# Changing a nanobody against a deazaflavin-dependent oxidoreductase

The target is a nitroreductase family deazaflavin-dependent oxidoreductase from Chloroflexota.

Target sequence: MAESIEGRLGAEPYAYLTTTGRRSGEPREIEIWFAAQGDTIYLLNGGGSKPAGAADWVRNLRALPAAIVRIGGERFTAVPRFIAGAGTEDRLARDLLFAKYQPGNAGDLVGWRETGYPVALDLRPA

Starting nanobody, numbered sequentially along the chain: DVQLQESGGGLVQAGGSLRLSCAASGSISSMSIVGWWRQAPGKEREFVARIYRGSGPLLADSVKGRFTISIDSAENTLALQMNRLKPEDTAVYYCFAMRKGFYWGQGTQVTVSS

The two are predicted to dock like this:
């Protein structure tokens, strides 16, 4: 059981992210694409899809930066890191997500990769 | 499963201090994440501070240098020391904890008058 989340679960098609609703206080679970690196996963706030700002899951994580993540039946606690733009980790996150999902996707994901905002989640077993 | 109870709120003048405490029915040191968030009238909930097991504390930028979060394992409490309080800190403060689920208390009111 020394294998990283990347090695064990990186091929799973979805993560299930539970954040705390910033207004309601209730758990909010979404199904979301992810790419793993070691024990970190990267998510992408869909670029340009909401002109008014960040998606609800991002806003919830900013309001309470703690979450539960389920991948392949395993449950983790997670803390977010909001990646500053124009850096090595920013590029890595975008490229990992693109590499994982573009081959199976009917549409072109280049726009999503380049205009989205990546968020890292550092995971530990729950 | 885990019950949390905040205390220590009240009315204080700007520049003053308060210490909030959070008692838990289960072991705080066994939680993966413990912390504080707050909600001002008409506003969304706002992160204040957390401790992630095995890592140092994280504080929101708006409270860095003024607030300190700590765990007292012997008393099984989580504390938030709030110094140099500003009217903008007025809110209901909630203790939270996470392990396999989410737990939070009923909140304690902090009012900072100018």
């Amino acid at each position: 059981m020394a294998e990283s989340i990347e090695g064990r679960l990186g091929a799973e098609p979805y993560a299930y992210l539970t954040t705390t609703g910033r207004r309601s206080g209730e758990p909010r679970e979404i199904e979301i694409w992810f790419a793993a690196q070691g024990d970190t996963i990267y998510l992408l706030n869909g670029g340009g899809s909401k002109p008014a700002g960040a998606a609800d899951w991002v806003r919830n994580l900013r309001a309470l930066p703690a979450a539960i993540v389920r991948i392949g039946g395993e449950r983790f606690t997670a803390v977010p890191r909001f990646i500053a733009g124009a850096g090595t980790e920013d590029r890595l996150a975008r490229d990992l997500l693109f590499a994982k999902y573009q081959p199976g996707n009917a549409g072109d994901l280049v726009g999503w990769r380049e205009t989205g905002y990546p968020v890292a989640l550092d995971l530990r077993p729950a | 499963d885990v019950q949390l109870q905040e205390s220590g709120g009240g009315l204080v003048q700007a520049g003053g201090s308060l210490r909030l405490s959070c008692a838990a029915s289960g072991s705080i040191s066994s939680m993966s994440i413990v912390g504080w968030w707050r909600q001002a009238p008409g506003k969304e909930r706002e992160f204040v501070a957390r401790i992630y097991r095995g890592s140092g504390p994280l504080l929101a930028d708006s409270v860095k240098g003024r607030f300190t979060i700590s765990i007292d394992s012997a008393e099984n409490t989580l504390a938030l020391q709030m110094n140099r309080l500003k009217p903008e800190d007025t809110a209901v403060y909630y203790c939270f904890a996470m392990r396999k689920g989410f737990y939070w208390g009923q909140g304690t009111q902090v009012t900072v008058s100018s």

Every structure here, and every gain, loss or tie in binding, is computed rather than measured.

1. If we swap in S32F, is the binder predicted to hold the target any differently? Yes, its hold weakens. Ser32 in CDR1 rests against target Thr77, whereas the phenylalanine variant has no reliable bound structure. The ring may be too bulky for this spot. The starting design remains the incumbent, the best so far.

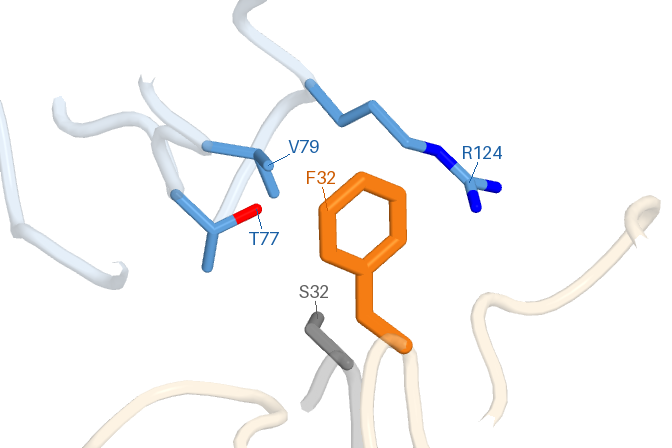
S32F near target Thr77, Val79 and Arg124, with the old side chain gray, the new one orange and target residues blue. Each close-up shows one of several predicted models, with close polar atoms joined by dashes; the description keeps to bonds found in a majority of the models.

2. What does F96L do to predicted affinity? It lowers it. Phe96 in CDR3 lies against target Leu64, and with leucine there the binder cannot be placed with confidence. Both side chains are hydrophobic, so the ring's size or shape probably matters.

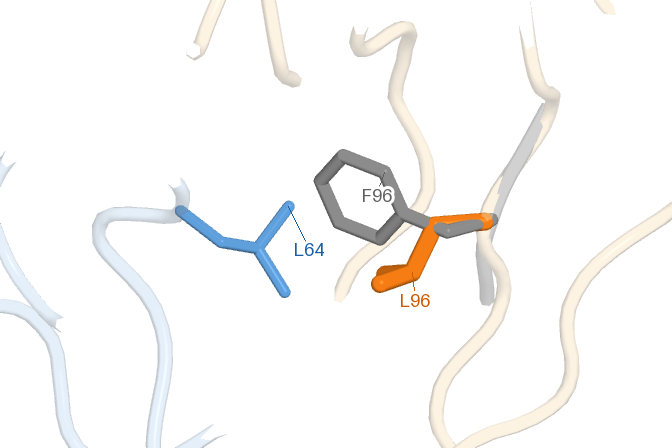
F96L near target Leu64, with the variant overlaid on the earlier design's pose.

3. Should we expect Y52I to boost binding? No, expect a decline. Tyr52 in CDR2 meets target Val79 and Arg124, while the variant's position is uncertain. A short, branched side chain may not cover these strand residues as a flat ring does.

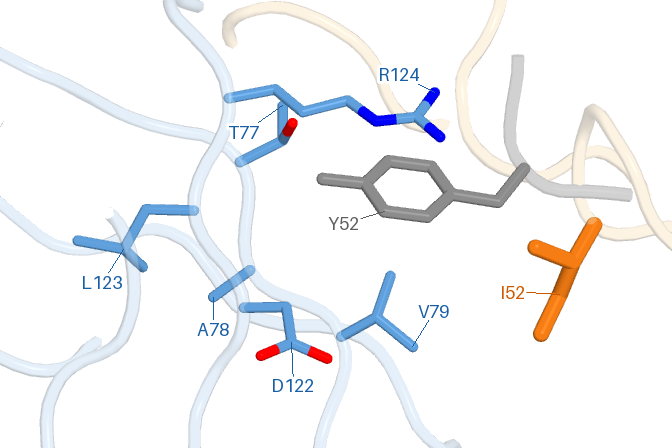
Y52I beside target Thr77, Val79, Asp122 and Arg124.

4. With S32I and F102Y together, does the modelled hold differ? Yes, it loosens. In the incumbent, Ser32 touches target Thr77, and Phe102 in CDR3 touches target Thr18 and Ile68. The variant yields no dependable complex, and either the added bulk at 32 or the new hydroxyl at 102 could be responsible.

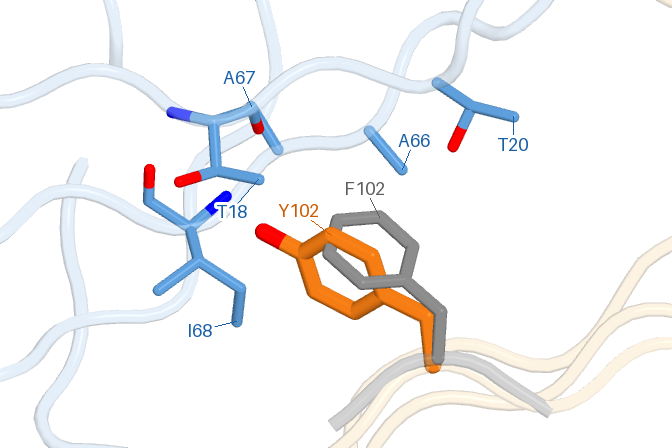
F102Y overlaid on the earlier design's pose, near target Thr18, Thr20 and Ile68.

5. How does Y52E affect computed affinity? Affinity falls. Glutamate might seem a partner for target Arg124, but no convincing bound arrangement emerges. It gives up the ring that covers target Val79 and Arg124, and its charge may sit poorly near target Asp122.

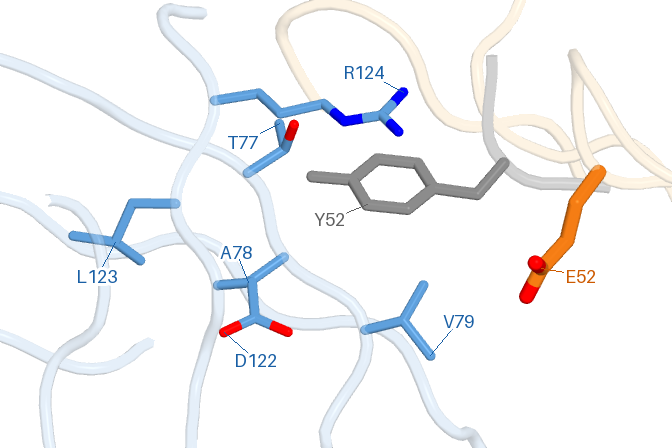
Y52E beside target Val79, Asp122 and Arg124.

6. Should we expect a boost from I28L? No, expect about the same binding. Neither side chain at this CDR1 position keeps a lasting contact with the target, which probably explains the tie. The starting design is still the incumbent.

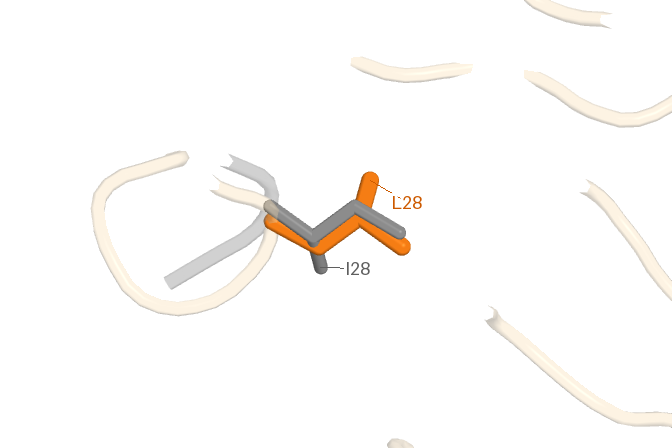
I28L, with no target residue close enough to draw.

7. If we swap in Y52W, does the predicted grip change? Yes, the binder holds on far better. Trp52 keeps tyrosine's contacts with target Val79 and Arg124, reaches Asp122 and forms a hydrogen bond to Thr77. The broader indole, with its NH donor, seems well suited to spanning these two target strands. This variant becomes the incumbent.

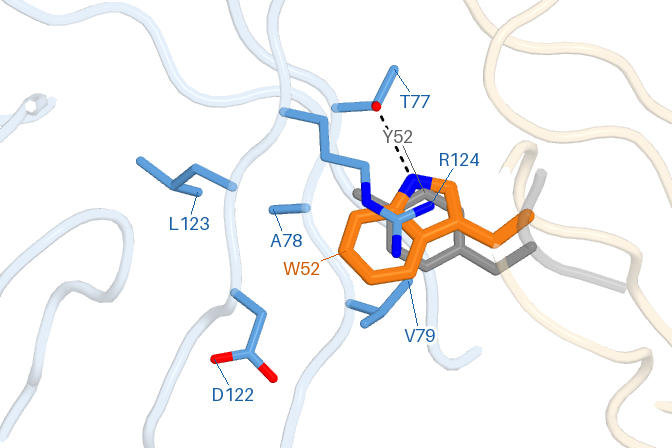
Y52W among target Thr77, Val79, Asp122 and Arg124.

8. What do R50Y and F102M together do to predicted affinity? They raise it. In CDR2, Tyr50 keeps arginine's hydrogen bond to the backbone of target Pro65, and leans on that proline instead of Val79. Phe102 only grazes target Thr20 in the incumbent, whereas Met102 lies along target Thr18, Thr19, Ala67 and Ile68, perhaps because it can flex to fit. Binder Ile33 loses contact with target Ala66. Neither change can be credited alone, and both carry forward.

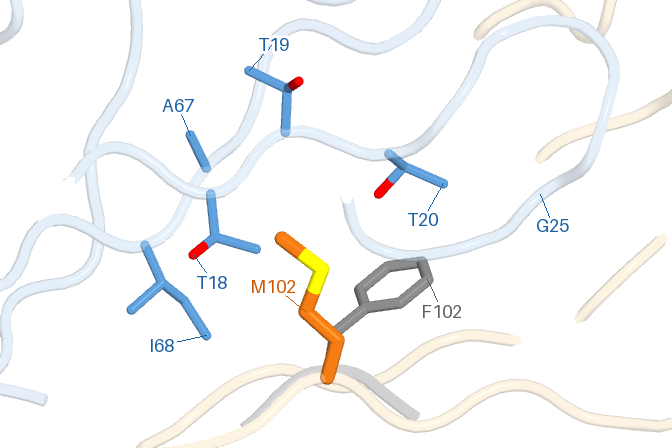
F102M beside target Thr18, Thr19, Ala67 and Ile68.

9. Should we expect K100I to strengthen binding? No, expect little difference. Lys100 in CDR3 touches target Arg75 and makes a backbone hydrogen bond to it, while Ile100 keeps only the packing. New contacts from binder Trp37 to target Gly25 and binder Tyr50 to target Ala66 may compensate. The incumbent keeps lysine.

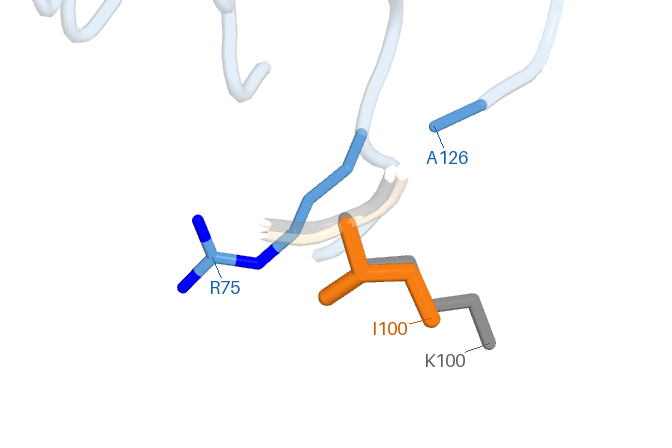
K100I near target Arg75 and Ala126.

10. With W52Q, is the binder predicted to hold on any differently? Yes, it holds far less well. Trp52 engages target Thr77, Val79, Asp122 and Arg124, but the glutamine variant finds no trustworthy placement. Glutamine can also donate a hydrogen bond, which suggests that the broad aromatic surface is what it lacks. Tryptophan stays.

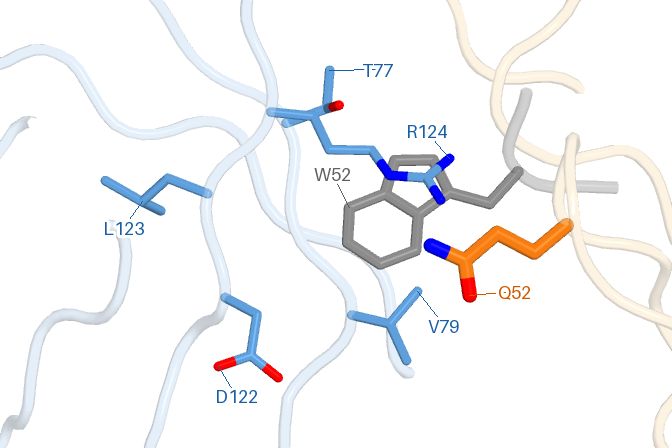
W52Q beside target Thr77, Val79, Asp122 and Arg124.

11. What does R99S do to computed affinity? It raises it. At this CDR3 position, arginine and serine both merely brush target Ile68, Thr77 and Ala126, so their own contacts do not explain the gain. Elsewhere, binder Ser32 now reaches target Ala126 and binder Tyr50 reaches target Ala66. Removing a long, charged side chain may let the neighboring loops settle closer. R99S joins the incumbent.

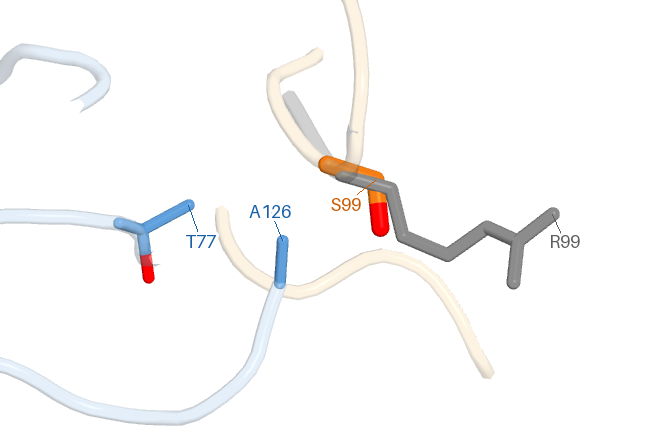
R99S near target Thr77 and Ala126.

12. Should we expect R53K with K100E to boost binding? No, expect roughly a tie. In CDR2, Lys53 keeps the backbone hydrogen bond to target Arg124 but loses arginine's bond to the backbone of target Pro125. Glu100 gives up lysine's hydrogen bond and packing with target Arg75, and only skims the surface. These contacts appear dispensable, though the two changes could mask each other. Neither is kept.

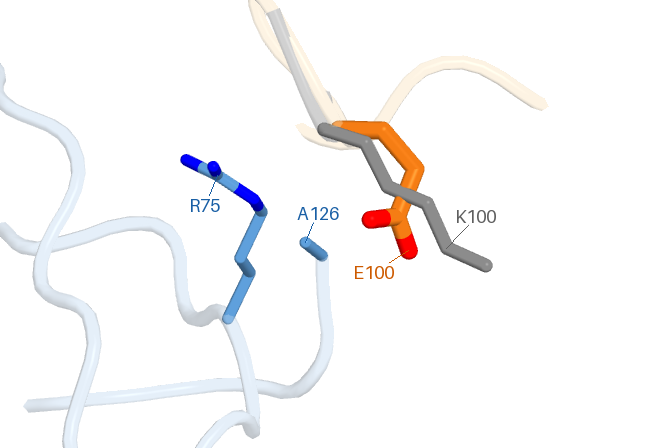
K100E near target Arg75 and Ala126.

13. If we swap in Y50F and S55Y, does the modelled hold change? Not really. Phe50 still meets target Pro65, Ala66 and Val79, but has no hydroxyl to bond with the proline's backbone. Also in CDR2, Tyr55 trades serine's hydrogen bond to target Arg124 for packing against it. Either those bonds contribute little or the new packing offsets their loss. The incumbent stands.

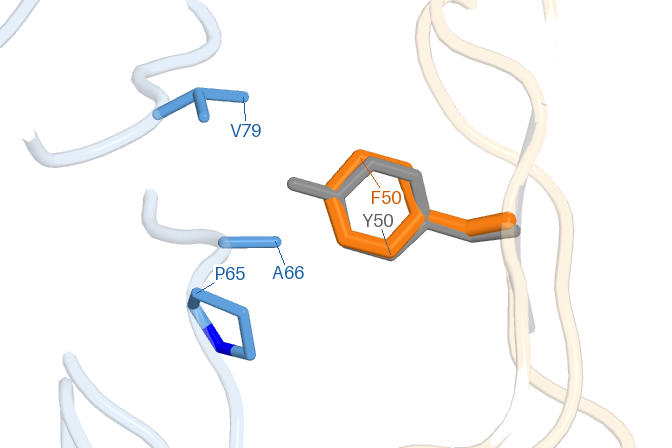
Y50F beside target Pro65, Ala66 and Val79.

14. What do W52Y and K100E together do to predicted affinity? They lower it sharply. Tyr52 still touches target Val79 and Arg124 and gains a hydrogen bond to the Asp122 backbone, but loses tryptophan's bond to Thr77 and its packing against Asp122. Glu100 leaves target Arg75 for Ala126. Binder Ser32, Ile33 and Tyr50 also lose their packing with target Ala126, Thr77 and Ala66, respectively. Trials 7 and 12 point to W52Y as the likelier cause, though this pair does not isolate it. Both changes are dropped.

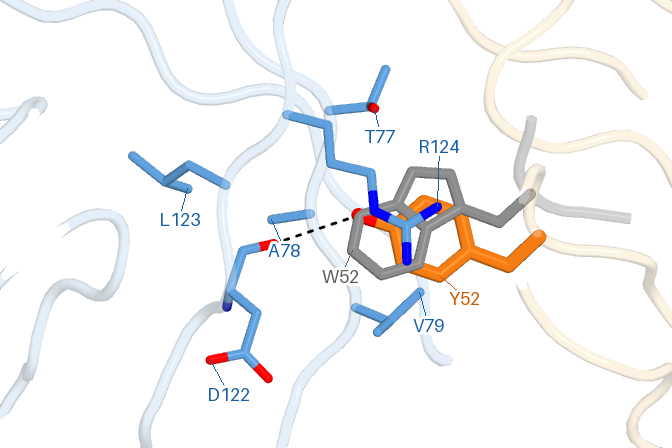
W52Y among target Thr77, Val79, Asp122 and Arg124.

15. Should we expect a boost from L58F with M98K? No, expect a steep decline. Leu58 in CDR2 hardly reaches target Pro65, while Met98 in CDR3 sits against target Ala66 and Ala67. How the variant would bind is unresolved. Placing a charge on that nonpolar patch is plausibly costly, but the larger ring at 58 could also contribute. The incumbent is unchanged.

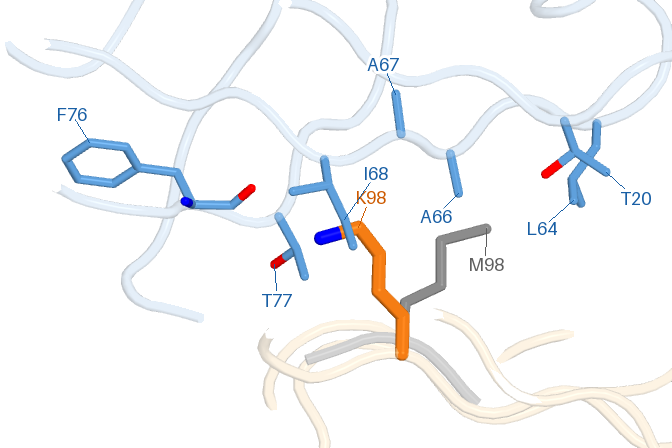
M98K overlaid on the earlier design's pose, near target Ala66, Ala67 and Ile68.

16. With S32N, is the predicted hold any different? Yes, it weakens. Asn32 keeps serine's hydrogen bond and packing with target Thr77 and adds a bond to the Pro125 backbone, but no longer rests on Ala126. Binder Lys100 shifts its packing from target Arg75 to Ala126. As in trial 1, a larger side chain seems to fit less well, here despite an extra hydrogen bond. Serine stays.

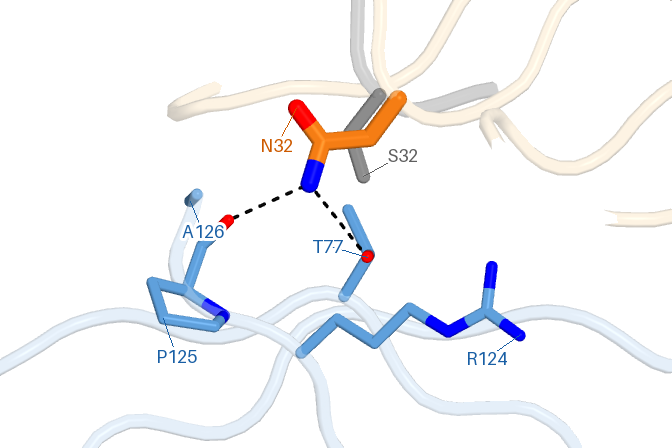
S32N near target Thr77, Pro125 and Ala126.

The best design overall comes from trial 11. It carries R50Y, Y52W, R99S and F102M, has a confidently modelled interface, and is predicted to bind far better than the start.

Final nanobody: DVQLQESGGGLVQAGGSLRLSCAASGSISSMSIVGWWRQAPGKEREFVAYIWRGSGPLLADSVKGRFTISIDSAENTLALQMNRLKPEDTAVYYCFAMSKGMYWGQGTQVTVSS

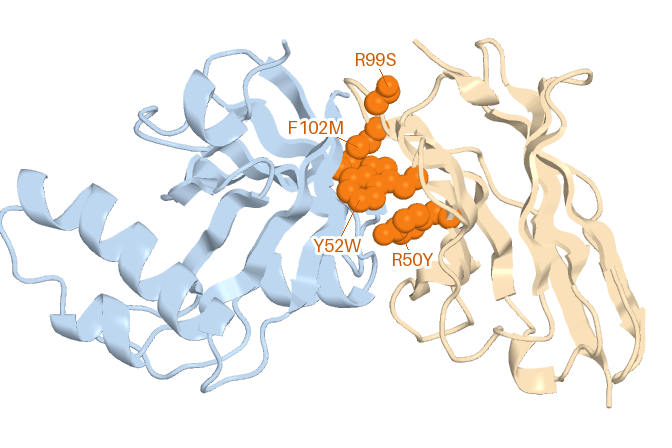
The final complex, with the target pale blue, the binder pale orange and side chains that differ from the start as orange spheres.

Above all, the predictions favor tryptophan at binder position 52, covering target Val79, Asp122 and Arg124 while hydrogen bonding to Thr77. They also favor small serines at 32 and 99. Tyr50 and Met102 are favored as a pair, the first against the target's Pro65 loop and the second across its strands at Thr18 and Ile68.

The modelled interface also rests on hydrophobic side chains, with Phe96 against target Leu64 and Met98 against target Ala66 and Ala67. The binder's framework adds contacts that no trial tests. Glu44 forms salt bridges with target Arg22 and Arg23, Arg45 and Phe47 make backbone hydrogen bonds, and Trp37 and Trp104 supply aromatic packing.

Binder positions 28 and 100 appear tolerant, as do 53 and 55 within the pairs tried. The predictions argue against replacing Trp52 with anything smaller, enlarging Ser32 or trading Phe96 for leucine, and more tentatively against putting a charge at 98.